# Reshaping a nanobody against a Spirosoma DUF306 protein

The target is a DUF306 domain-containing protein from the bacterium Spirosoma, and the sequence used here may be just one domain of it. The site is a patch of beta strands, bordered by a glycine-rich loop and a short helical stretch.

Target sequence: MKTGIIAILAMMLCFGCEQAQDSPSTITDPQQLLGDWRLINPASSFKTTLSVGIDQPSGGTVSGIYSLKFTGDAAVNTYITTALLVNSATGSIDVSAITTTKVAGSPDAMLFEQSYYTKLKAATRYELTSPNTLRLYSGSSTSDRLIFEKLN

The binder is a 126-residue nanobody, which starts out as: QVQLVESGGGPVEAGGSLRLSCAASGRTLDNYHVAWFRQAPGKEREFLSVLFAGLTTPSIADSVKGRFTMSRDPAKITVYLQMNGLKPEDTAVYYCAAAPRGQLGSYYYTEEGYDWGQGTQVTVSS

A model of the two together, with the target as the first chain:
């Protein structure tokens, strides 16, 4: 019997309270992605957040592929997109086109926000380097990464 | 839009193997998700497998897992479907489908979002 992601989430929250060795790993349970995150790299005065939820479409035919909903605040606007977790063993993801509100802000905030959207849309891999640190990478470049910390 | 051409279909005896090919004219498929579907007479198109952009390990539908797999050639121009242990119920038209990275969403197993090839017939005799 296959258990739904929500049921797995409830059990996995207990595992998320334990700190193991500090060894980094790209092999992660998708449940550990769920929740609210704050962008810490690139650093800025603009609050930028990522909330990761489950987008559970019926009819999937392959176990191990998960549809996640990404929402949050960029520097000025709010946004929503879907990310397919296509291989949890390697942390491979596919991020869809991002839908945003269209509120104007300061030039610096708008530039930061557009840079954030560009990097988020380009993300192809994630890594949980600790229970509270999430990294998103684009392609082979490590200089275009986004780093988040879990919100307390 | 990408133009896809399948090849390698034909008759095969039950228990046999066949390898289908899918190529895009004049471009690589490394930034595309590539999928195989099939359609038996009188039935709806059935999802078989997908190889997501940037990956080398395919995702295979449970109905054919263990018998079918996918790969890309090193130049990433051609995508293959390897079919082993073929049965008469595998008789169908086999379609290659492709979508650019970021354009499939949650419904990768449906016809939405893909560009399609013309199909190649596979006929498995008992």
């Amino acid at each position: 019997m296959k258990t739904g992601i929500i049921a797995i989430l409830a059990m996995m929250l207990c595992f998320g309270c334990e700190q193991a060795q500090d060894s980094p790993s790209t092999i992660t349970d998708p449940q550990q992605l769920l929740g609210d995150w704050r962008l810490i790299n690139p650093a800025s005065s603009f609050k930028t957040t990522l909330s990761v939820g489950i987008d559970q479409p019926s009819g999937g035919t392959v176990s191990g592929i998960y549809s996640l909903k990404f929402t949050g605040d960029a520097a000025v606007n709010t946004y929503i997109t879907t990310a397919l977790l296509v291989n949890s063993a390697t942390g491979s993801i596919d991020v869809s086109a991002i839908t945003t509100t269209k509120v104007a802000g300061s030039p610096d905030a708008m530039l930061f926000e557009q840079s954030y959207y560009t990097k988020l849309k380009a993300a192809t891999r994630y890594e949980l380097t600790s229970p509270n640190t999430l990294r998103l990478y684009s392609g082979s470049s490590t200089s275009d990464r986004l780093i988040f910390e879990k919100l307390n | 839009q990408v133009q896809l051409v399948e090849s390698g279909g034909g008759p095969v005896e039950a228990g046999g193997s066949l390898r289908l090919s899918c190529a895009a004219s004049g471009r690589t498929l490394d930034n595309y998700h590539v999928a195989w579907f099939r359609q038996a007479p009188g039935k709806e198109r059935e999802f078989l497998s997908v190889l997501f952009a940037g990956l080398t390990t395919p995702s295979i539908a449970d109905s054919v897992k263990g018998r079918f797999t996918m790969s890309r050639d090193p130049a990433k121009i051609t995508v293959y479907l390897q079919m082993n242990g073929l049965k008469p119920e595998d008789t169908a038209v086999y379609y290659c489908a492709a979508a650019p990275r970021g354009q499939l969403g949650s419904y990768y197993y449906t016809e939405e979002g893909y560009d399609w090839g013309q199909g190649t017939q596979v006929t498995v005799s008992s």

Residues are numbered sequentially along each chain, not by an antibody scheme. Every structure and outcome below is a model's prediction, untested by experiment.

On the target, the strands supply Leu84, Val86, Ser92 and the acidic Asp94. The loop carries Gly59, Gly60, Val62 and Ile65, and the helical stretch holds Lys121 and Ala122. The nanobody meets this surface with its binding loops, CDR1, CDR2 and CDR3, and with part of its framework. Each variant is built from the best design so far, called the parent sequence, and is compared with it.

## 1. L55A

The binder's Leu55, in CDR2, rests against target Val86 and Ser92. Does L55A make the nanobody a weaker binder?

Yes, it is predicted to be much weaker. The variant has no reliable binding pose, so its new contacts are unknown. Alanine removes most of a nonpolar side chain, which plausibly leaves this part of the strands poorly covered. The parent sequence keeps Leu55.

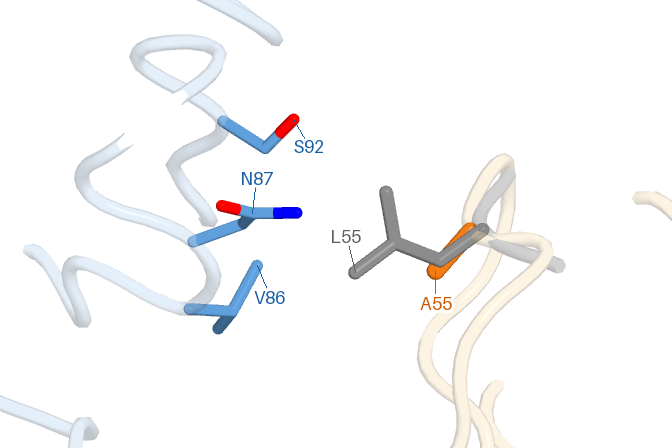
L55A beside target Val86, Asn87 and Ser92, with the old side chain in gray, the new one in orange and the target's residues in blue. Each close-up shows one of several predicted models, with close polar atoms joined by dashes; the discussion ignores those that don't recur across predictions.

## 2. Y109H

In CDR3, Tyr109 lies against Gly59 and Gly60 of the target's loop. Should we expect Y109H to leave binding intact, or alter it?

The prediction is that it alters binding for the better. His109 only grazes target Gly59 and Thr61, but contacts shift elsewhere. Binder Asp62 gains a hydrogen bond to target Ser63, binder Phe52 trades target Ile65 for Asp94, and binder His33 loses its hydrogen bond and packing with that same aspartate. The smaller ring may let the nanobody settle differently against the loop. Y109H is carried forward.

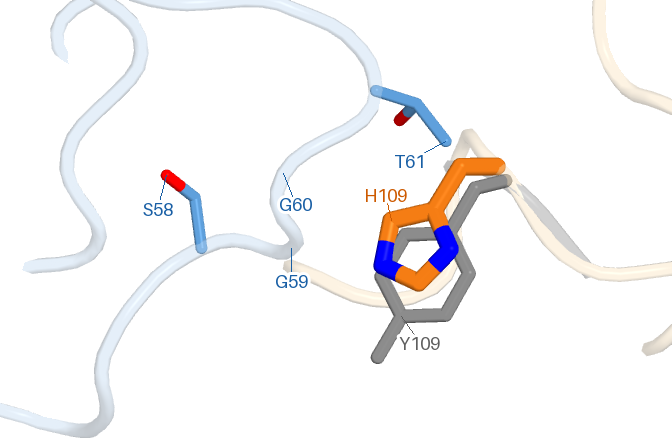
Y109H next to target Ser58, Gly59, Gly60 and Thr61.

## 3. Y108R

The neighboring CDR3 residue, Tyr108, presses against target Ile65 and Leu84. Does Y108R reduce the binder's affinity?

Yes, predicted affinity falls sharply, and the variant cannot be placed on the target with confidence. Isoleucine and leucine suit a broad aromatic ring and offer nothing to balance arginine's positive charge, which is a likely reason. The change is dropped.

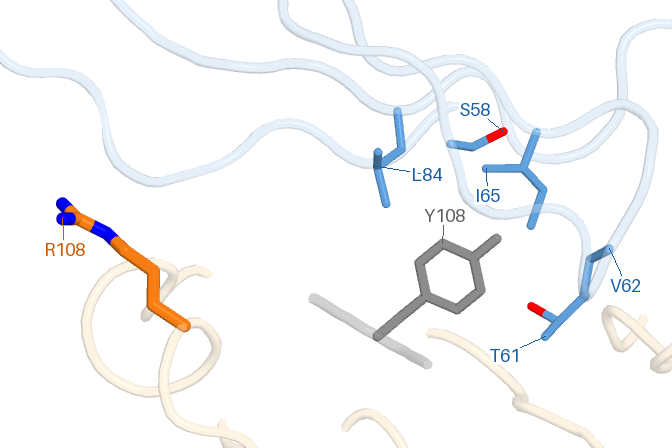
Y108R laid onto the earlier design's pose, with target Thr61, Val62, Ile65 and Leu84.

## 4. F52Y, L55Y and G105L

In CDR2, Phe52 contacts target Leu84, Val86 and Asp94, while Leu55 meets target Val86 and Ser92. In CDR3, Gly105 brushes target Leu84 and Ser96. Is binding impaired by F52Y, L55Y and G105L together?

Yes, modelled binding is badly impaired, and no convincing pose emerges. Each change adds bulk where the binder faces the strands, so crowding is possible, but their effects cannot be separated. None is kept.

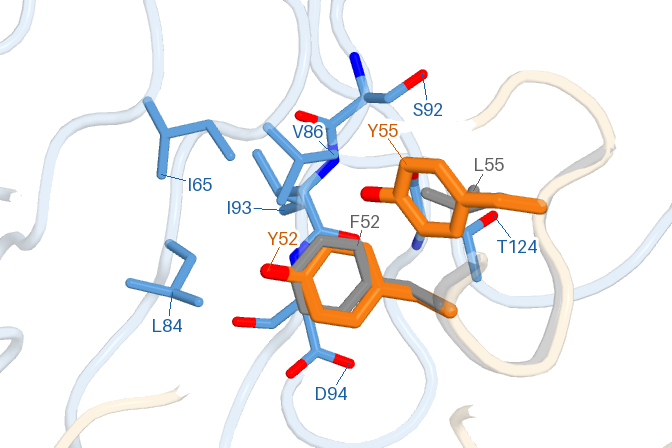
L55Y and F52Y laid onto the earlier design's pose, with target Leu84, Val86, Ser92 and Asp94.

## 5. S59R

The binder's Ser59, in CDR2, lightly touches target Val62, Ile65 and Val86. How does binding shift, if at all, with S59R?

Predicted binding shifts steeply downward, leaving no dependable pose. A long, charged side chain is probably hard to accommodate among these nonpolar neighbors. Ser59 stays in the parent sequence.

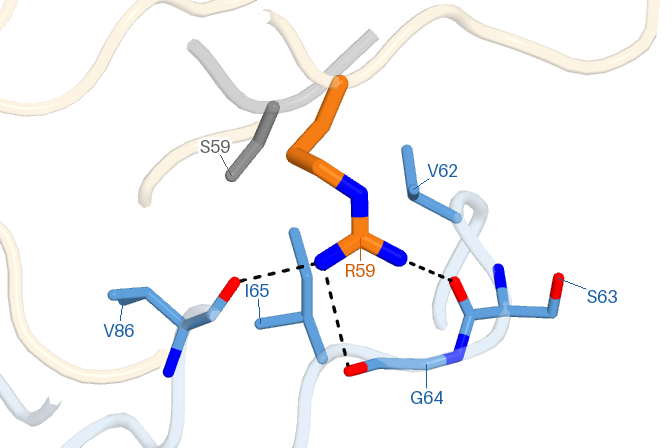
S59R near target Val62, Ser63, Ile65 and Val86.

## 6. L55F

The binder's Leu55 still sits against target Val86 and Ser92. Does L55F, which puts an aromatic ring at this CDR2 position, make the nanobody a weaker binder?

Yes, far weaker in the prediction, with no trustworthy pose. Since alanine also fares badly, being nonpolar is evidently not enough here. The position may need a side chain of intermediate size, with a rigid ring being too much to fit. The parent sequence is unchanged.

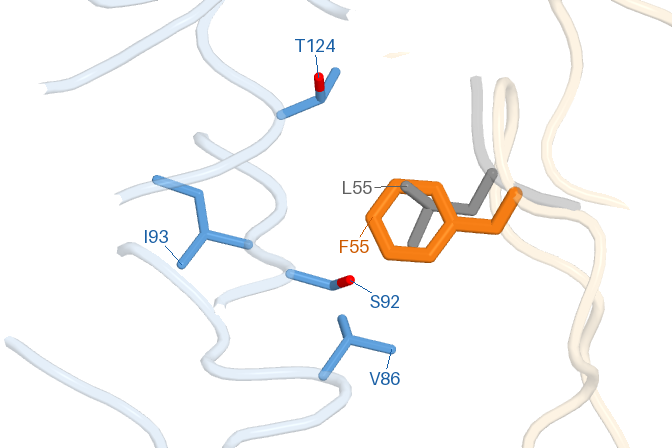
L55F beside target Val86, Ser92, Ile93 and Thr124.

## 7. L55V, R101K and S106Y

Leu55 of CDR2 contacts target Val86 and Ser92. In CDR3, Arg101 lies near the similarly charged target Lys121, and Ser106 skims target Asp55, Ser67 and Leu84. Should we expect L55V, R101K and S106Y to leave binding as it is, or alter it?

We should expect an improvement. Binder Val55 keeps the contact with target Ser92. Lys101 forms a salt bridge with target Asp94, hydrogen bonds to the backbone of target Lys121 and rests against the adjacent Ala122. Tyr106 spreads over target Gln56, Ser58, Gly59 and Ser67.

Replacing a repulsion with a charge pair could help, as could laying a ring against a loop that serine hardly reaches. Because the changes arrive together, no single one can take the credit. All three enter the parent sequence.

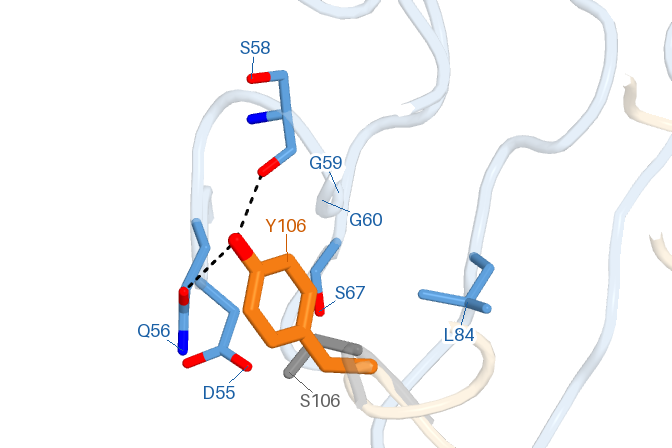
S106Y among target Gln56, Ser58, Gly59, Ser67 and Leu84.

## 8. H33M

His33, in CDR1, now makes only glancing contact with target Asp94. Does H33M reduce affinity for the target?

No, computed affinity seems to increase. Met33 has no consistent contact with the target, so direct interactions do not explain the gain. Elsewhere, binder Tyr106 picks up target Pro57 and Leu84 while releasing Gln56, and binder Gly102 loses a backbone hydrogen bond with target Ala97. The effect may be indirect, through the way CDR3 sits. H33M is carried forward.

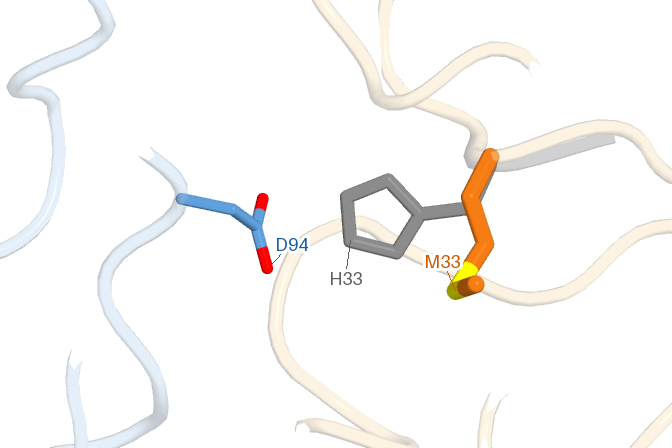
H33M with target Asp94.

## 9. K101Y

Lys101 of CDR3 pairs with target Asp94 and hydrogen bonds to the backbones of target Val95 and Lys121. Is binding impaired by K101Y?

Yes, it is predicted to suffer severely, and no clear pose remains. Lysine's positive tip suits an acidic side chain flanked by backbone oxygens. Tyrosine is neutral and bulkier, and probably cannot reproduce that arrangement. Lys101 stays.

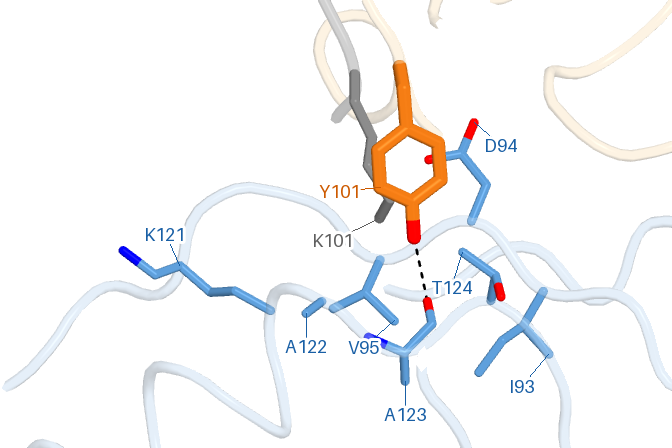
K101Y near target Asp94, Val95, Lys121 and Ala122.

## 10. Y108H

In the current parent sequence, Tyr108 of CDR3 leans on target Val62 and Ile65. Which way does binding move, if at all, with Y108H?

Modelled binding moves a long way down. His108 retains target Val62 but loses Ile65. Binder Ser59 also loses its packing with target Val62, and binder Asp62 its backbone hydrogen bond with target Thr61, although binder Tyr106 gains a hydrogen bond to the backbone of target Gly60. The smaller, more polar ring seems to cover this nonpolar patch poorly, consistent with the arginine result. Tyr108 is retained.

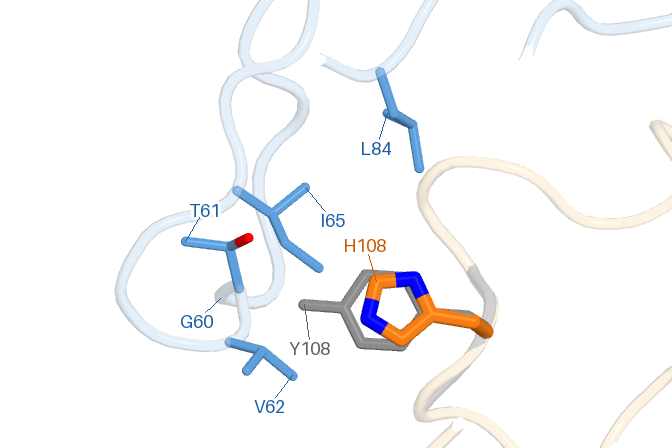
Y108H beside target Gly60, Thr61, Val62 and Ile65.

## 11. F52Y, G54H and S59W

Within CDR2, Phe52 nestles against target Ile65, Leu84, Val86 and Asp94, Gly54 just reaches target Thr124, and Ser59 contacts target Val62. Do F52Y, G54H and S59W make the nanobody a weaker binder?

Yes, it is expected to bind much more weakly, and it has no reliable pose. Enlarging three residues of a single loop may keep it from seating, though any one change could be responsible. All are discarded.

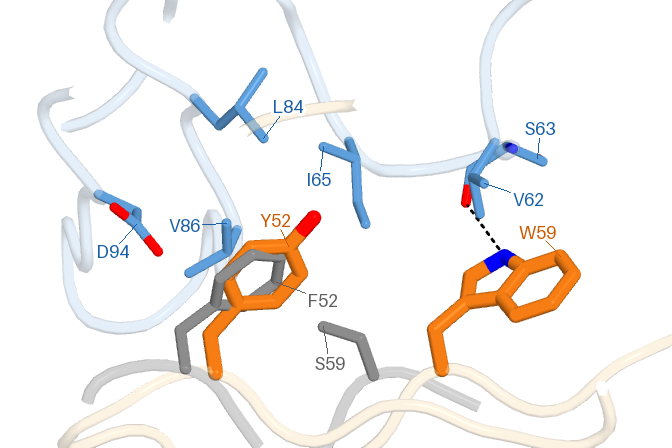
F52Y and S59W with target Val62, Ile65, Leu84, Val86 and Asp94.

## 12. S59V

The small, polar Ser59 of CDR2 sits against target Val62. Should we expect binding to stay the same with S59V, or to differ?

It is predicted to differ, for the worse. Val59 touches both Val62 and Ile65 of the target, and binder Gly102 regains its backbone hydrogen bond with target Ala97. In the binder's framework, however, Phe47 loses target Val62, and Asp62 loses hydrogen bonds to the backbones of target Thr61 and Ser63. The branched side chain may nudge the target loop away from the framework, so that extra local packing costs more than it gains. The serine stays.

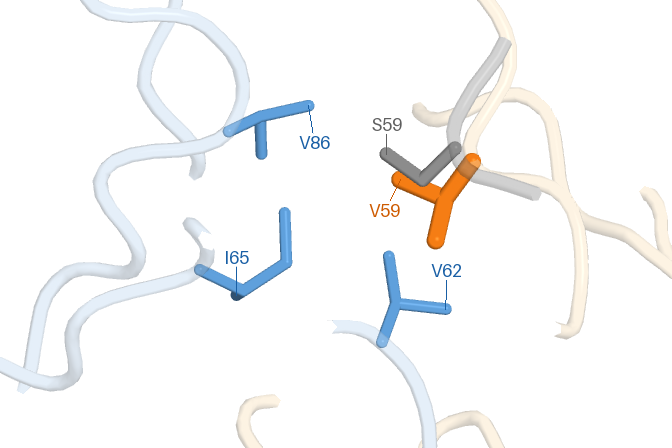
S59V next to target Val62, Ile65 and Val86.

## 13. F52Y, V55W and Y106I

In CDR2, Phe52 covers target Ile65, Leu84, Val86 and Asp94, and Val55 meets target Ser92. Tyr106 of CDR3 spans target Pro57, Gly59, Gly60, Ile65, Ser67 and Leu84, with a hydrogen bond to the Gly59 backbone. Do F52Y, V55W and Y106I reduce affinity?

Yes, computed affinity drops greatly, and the variant's placement is uncertain. Isoleucine lacks tyrosine's reach and hydroxyl group, and tryptophan may crowd position 55, but this variant cannot show which change matters most. The parent sequence stands.

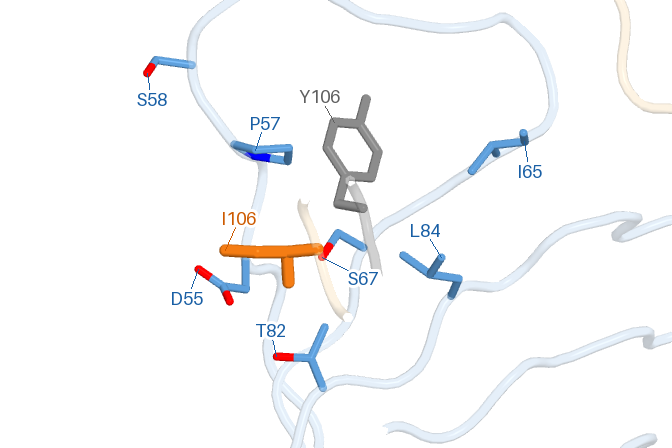
Y106I among target Pro57, Ser58, Ile65, Ser67 and Leu84.

## 14. V55H, Y107I and Y108H

Val55 of CDR2 touches target Ser92. In CDR3, Tyr107 has no lasting target contact, while Tyr108 lies on target Val62 and Ile65. Is binding impaired by V55H, Y107I and Y108H?

Yes, heavily so in the prediction, with no credible pose. Y108H is very costly alone and may be enough to explain this, which leaves the effects of the other two changes unknown. None is carried forward.

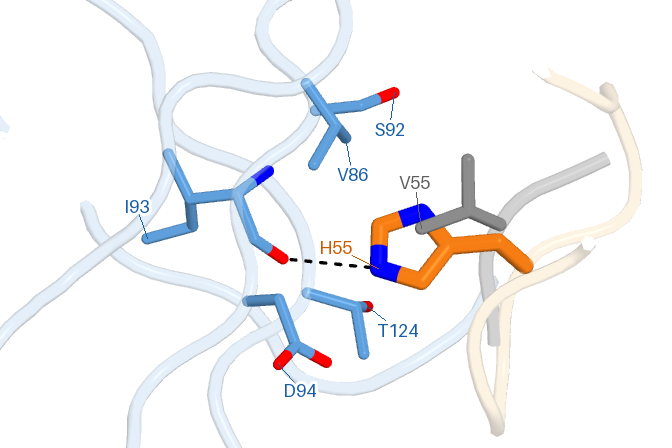
V55H near target Val86, Ser92, Asp94 and Thr124.

## 15. S59G

The binder's Ser59 rests against target Val62, and S59G removes this CDR2 side chain entirely. How does binding shift, if at all?

Predicted binding shifts downward. The new glycine makes only faint contact with target Val62. Lost packing is a plausible cause, and glycine may also loosen the backbone. The parent sequence keeps its serine.

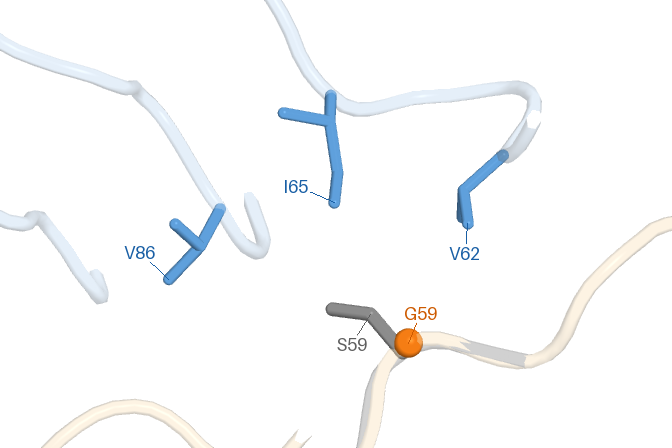
S59G beside target Val62, Ile65 and Val86.

## The best design and what this target wants

The best design overall is variant 8, which carries H33M, L55V, R101K, S106Y and Y109H. It is predicted to bind far better than the starting nanobody, with moderate confidence in the modelled interface.

Final sequence: QVQLVESGGGPVEAGGSLRLSCAASGRTLDNYMVAWFRQAPGKEREFLSVLFAGVTTPSIADSVKGRFTMSRDPAKITVYLQMNGLKPEDTAVYYCAAAPKGQLGYYYHTEEGYDWGQGTQVTVSS

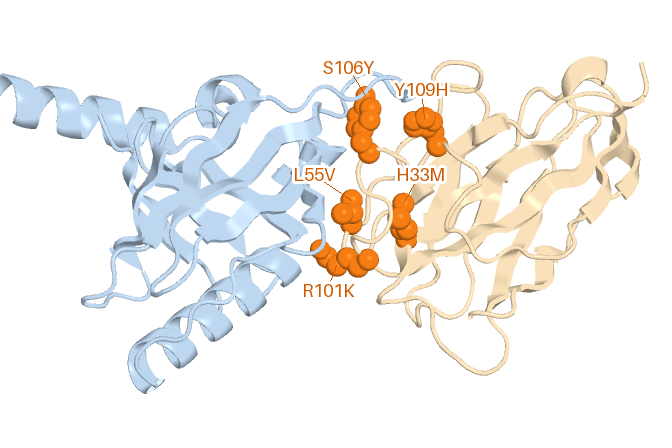
The whole final complex, with the target in pale blue, the binder in pale orange and the side chains that differ from the start as orange spheres.

The predictions favor aromatic rings over the target's nonpolar patch and loop. Binder Tyr108 covers target Val62 and Ile65, and neither arginine nor histidine can stand in for it. Binder Phe52 lies over target Leu84 and Val86, and binder Tyr106 follows the glycine-rich loop. The case for these two is less direct, since neither position is changed alone, but every variant containing F52Y fares badly.

For polar contacts, the predictions favor lysine at binder position 101, where it pairs with target Asp94 and nearby backbone oxygens. They also seem to reward keeping the framework against the target loop, with binder Phe47 on target Val62 and binder Asp62 bonded to target Thr61 and Ser63. At the binder's edges, histidine is preferred to tyrosine at 109 and methionine to histidine at 33, perhaps for indirect reasons.

In CDR2, the predictions favor a close match in size. Position 55 does best with a medium aliphatic side chain, leucine or valine, and position 59 with serine. They argue against alanine or a ring at 55, against glycine or the larger side chains tried at 59, and against adding bulk at several places in this loop at once.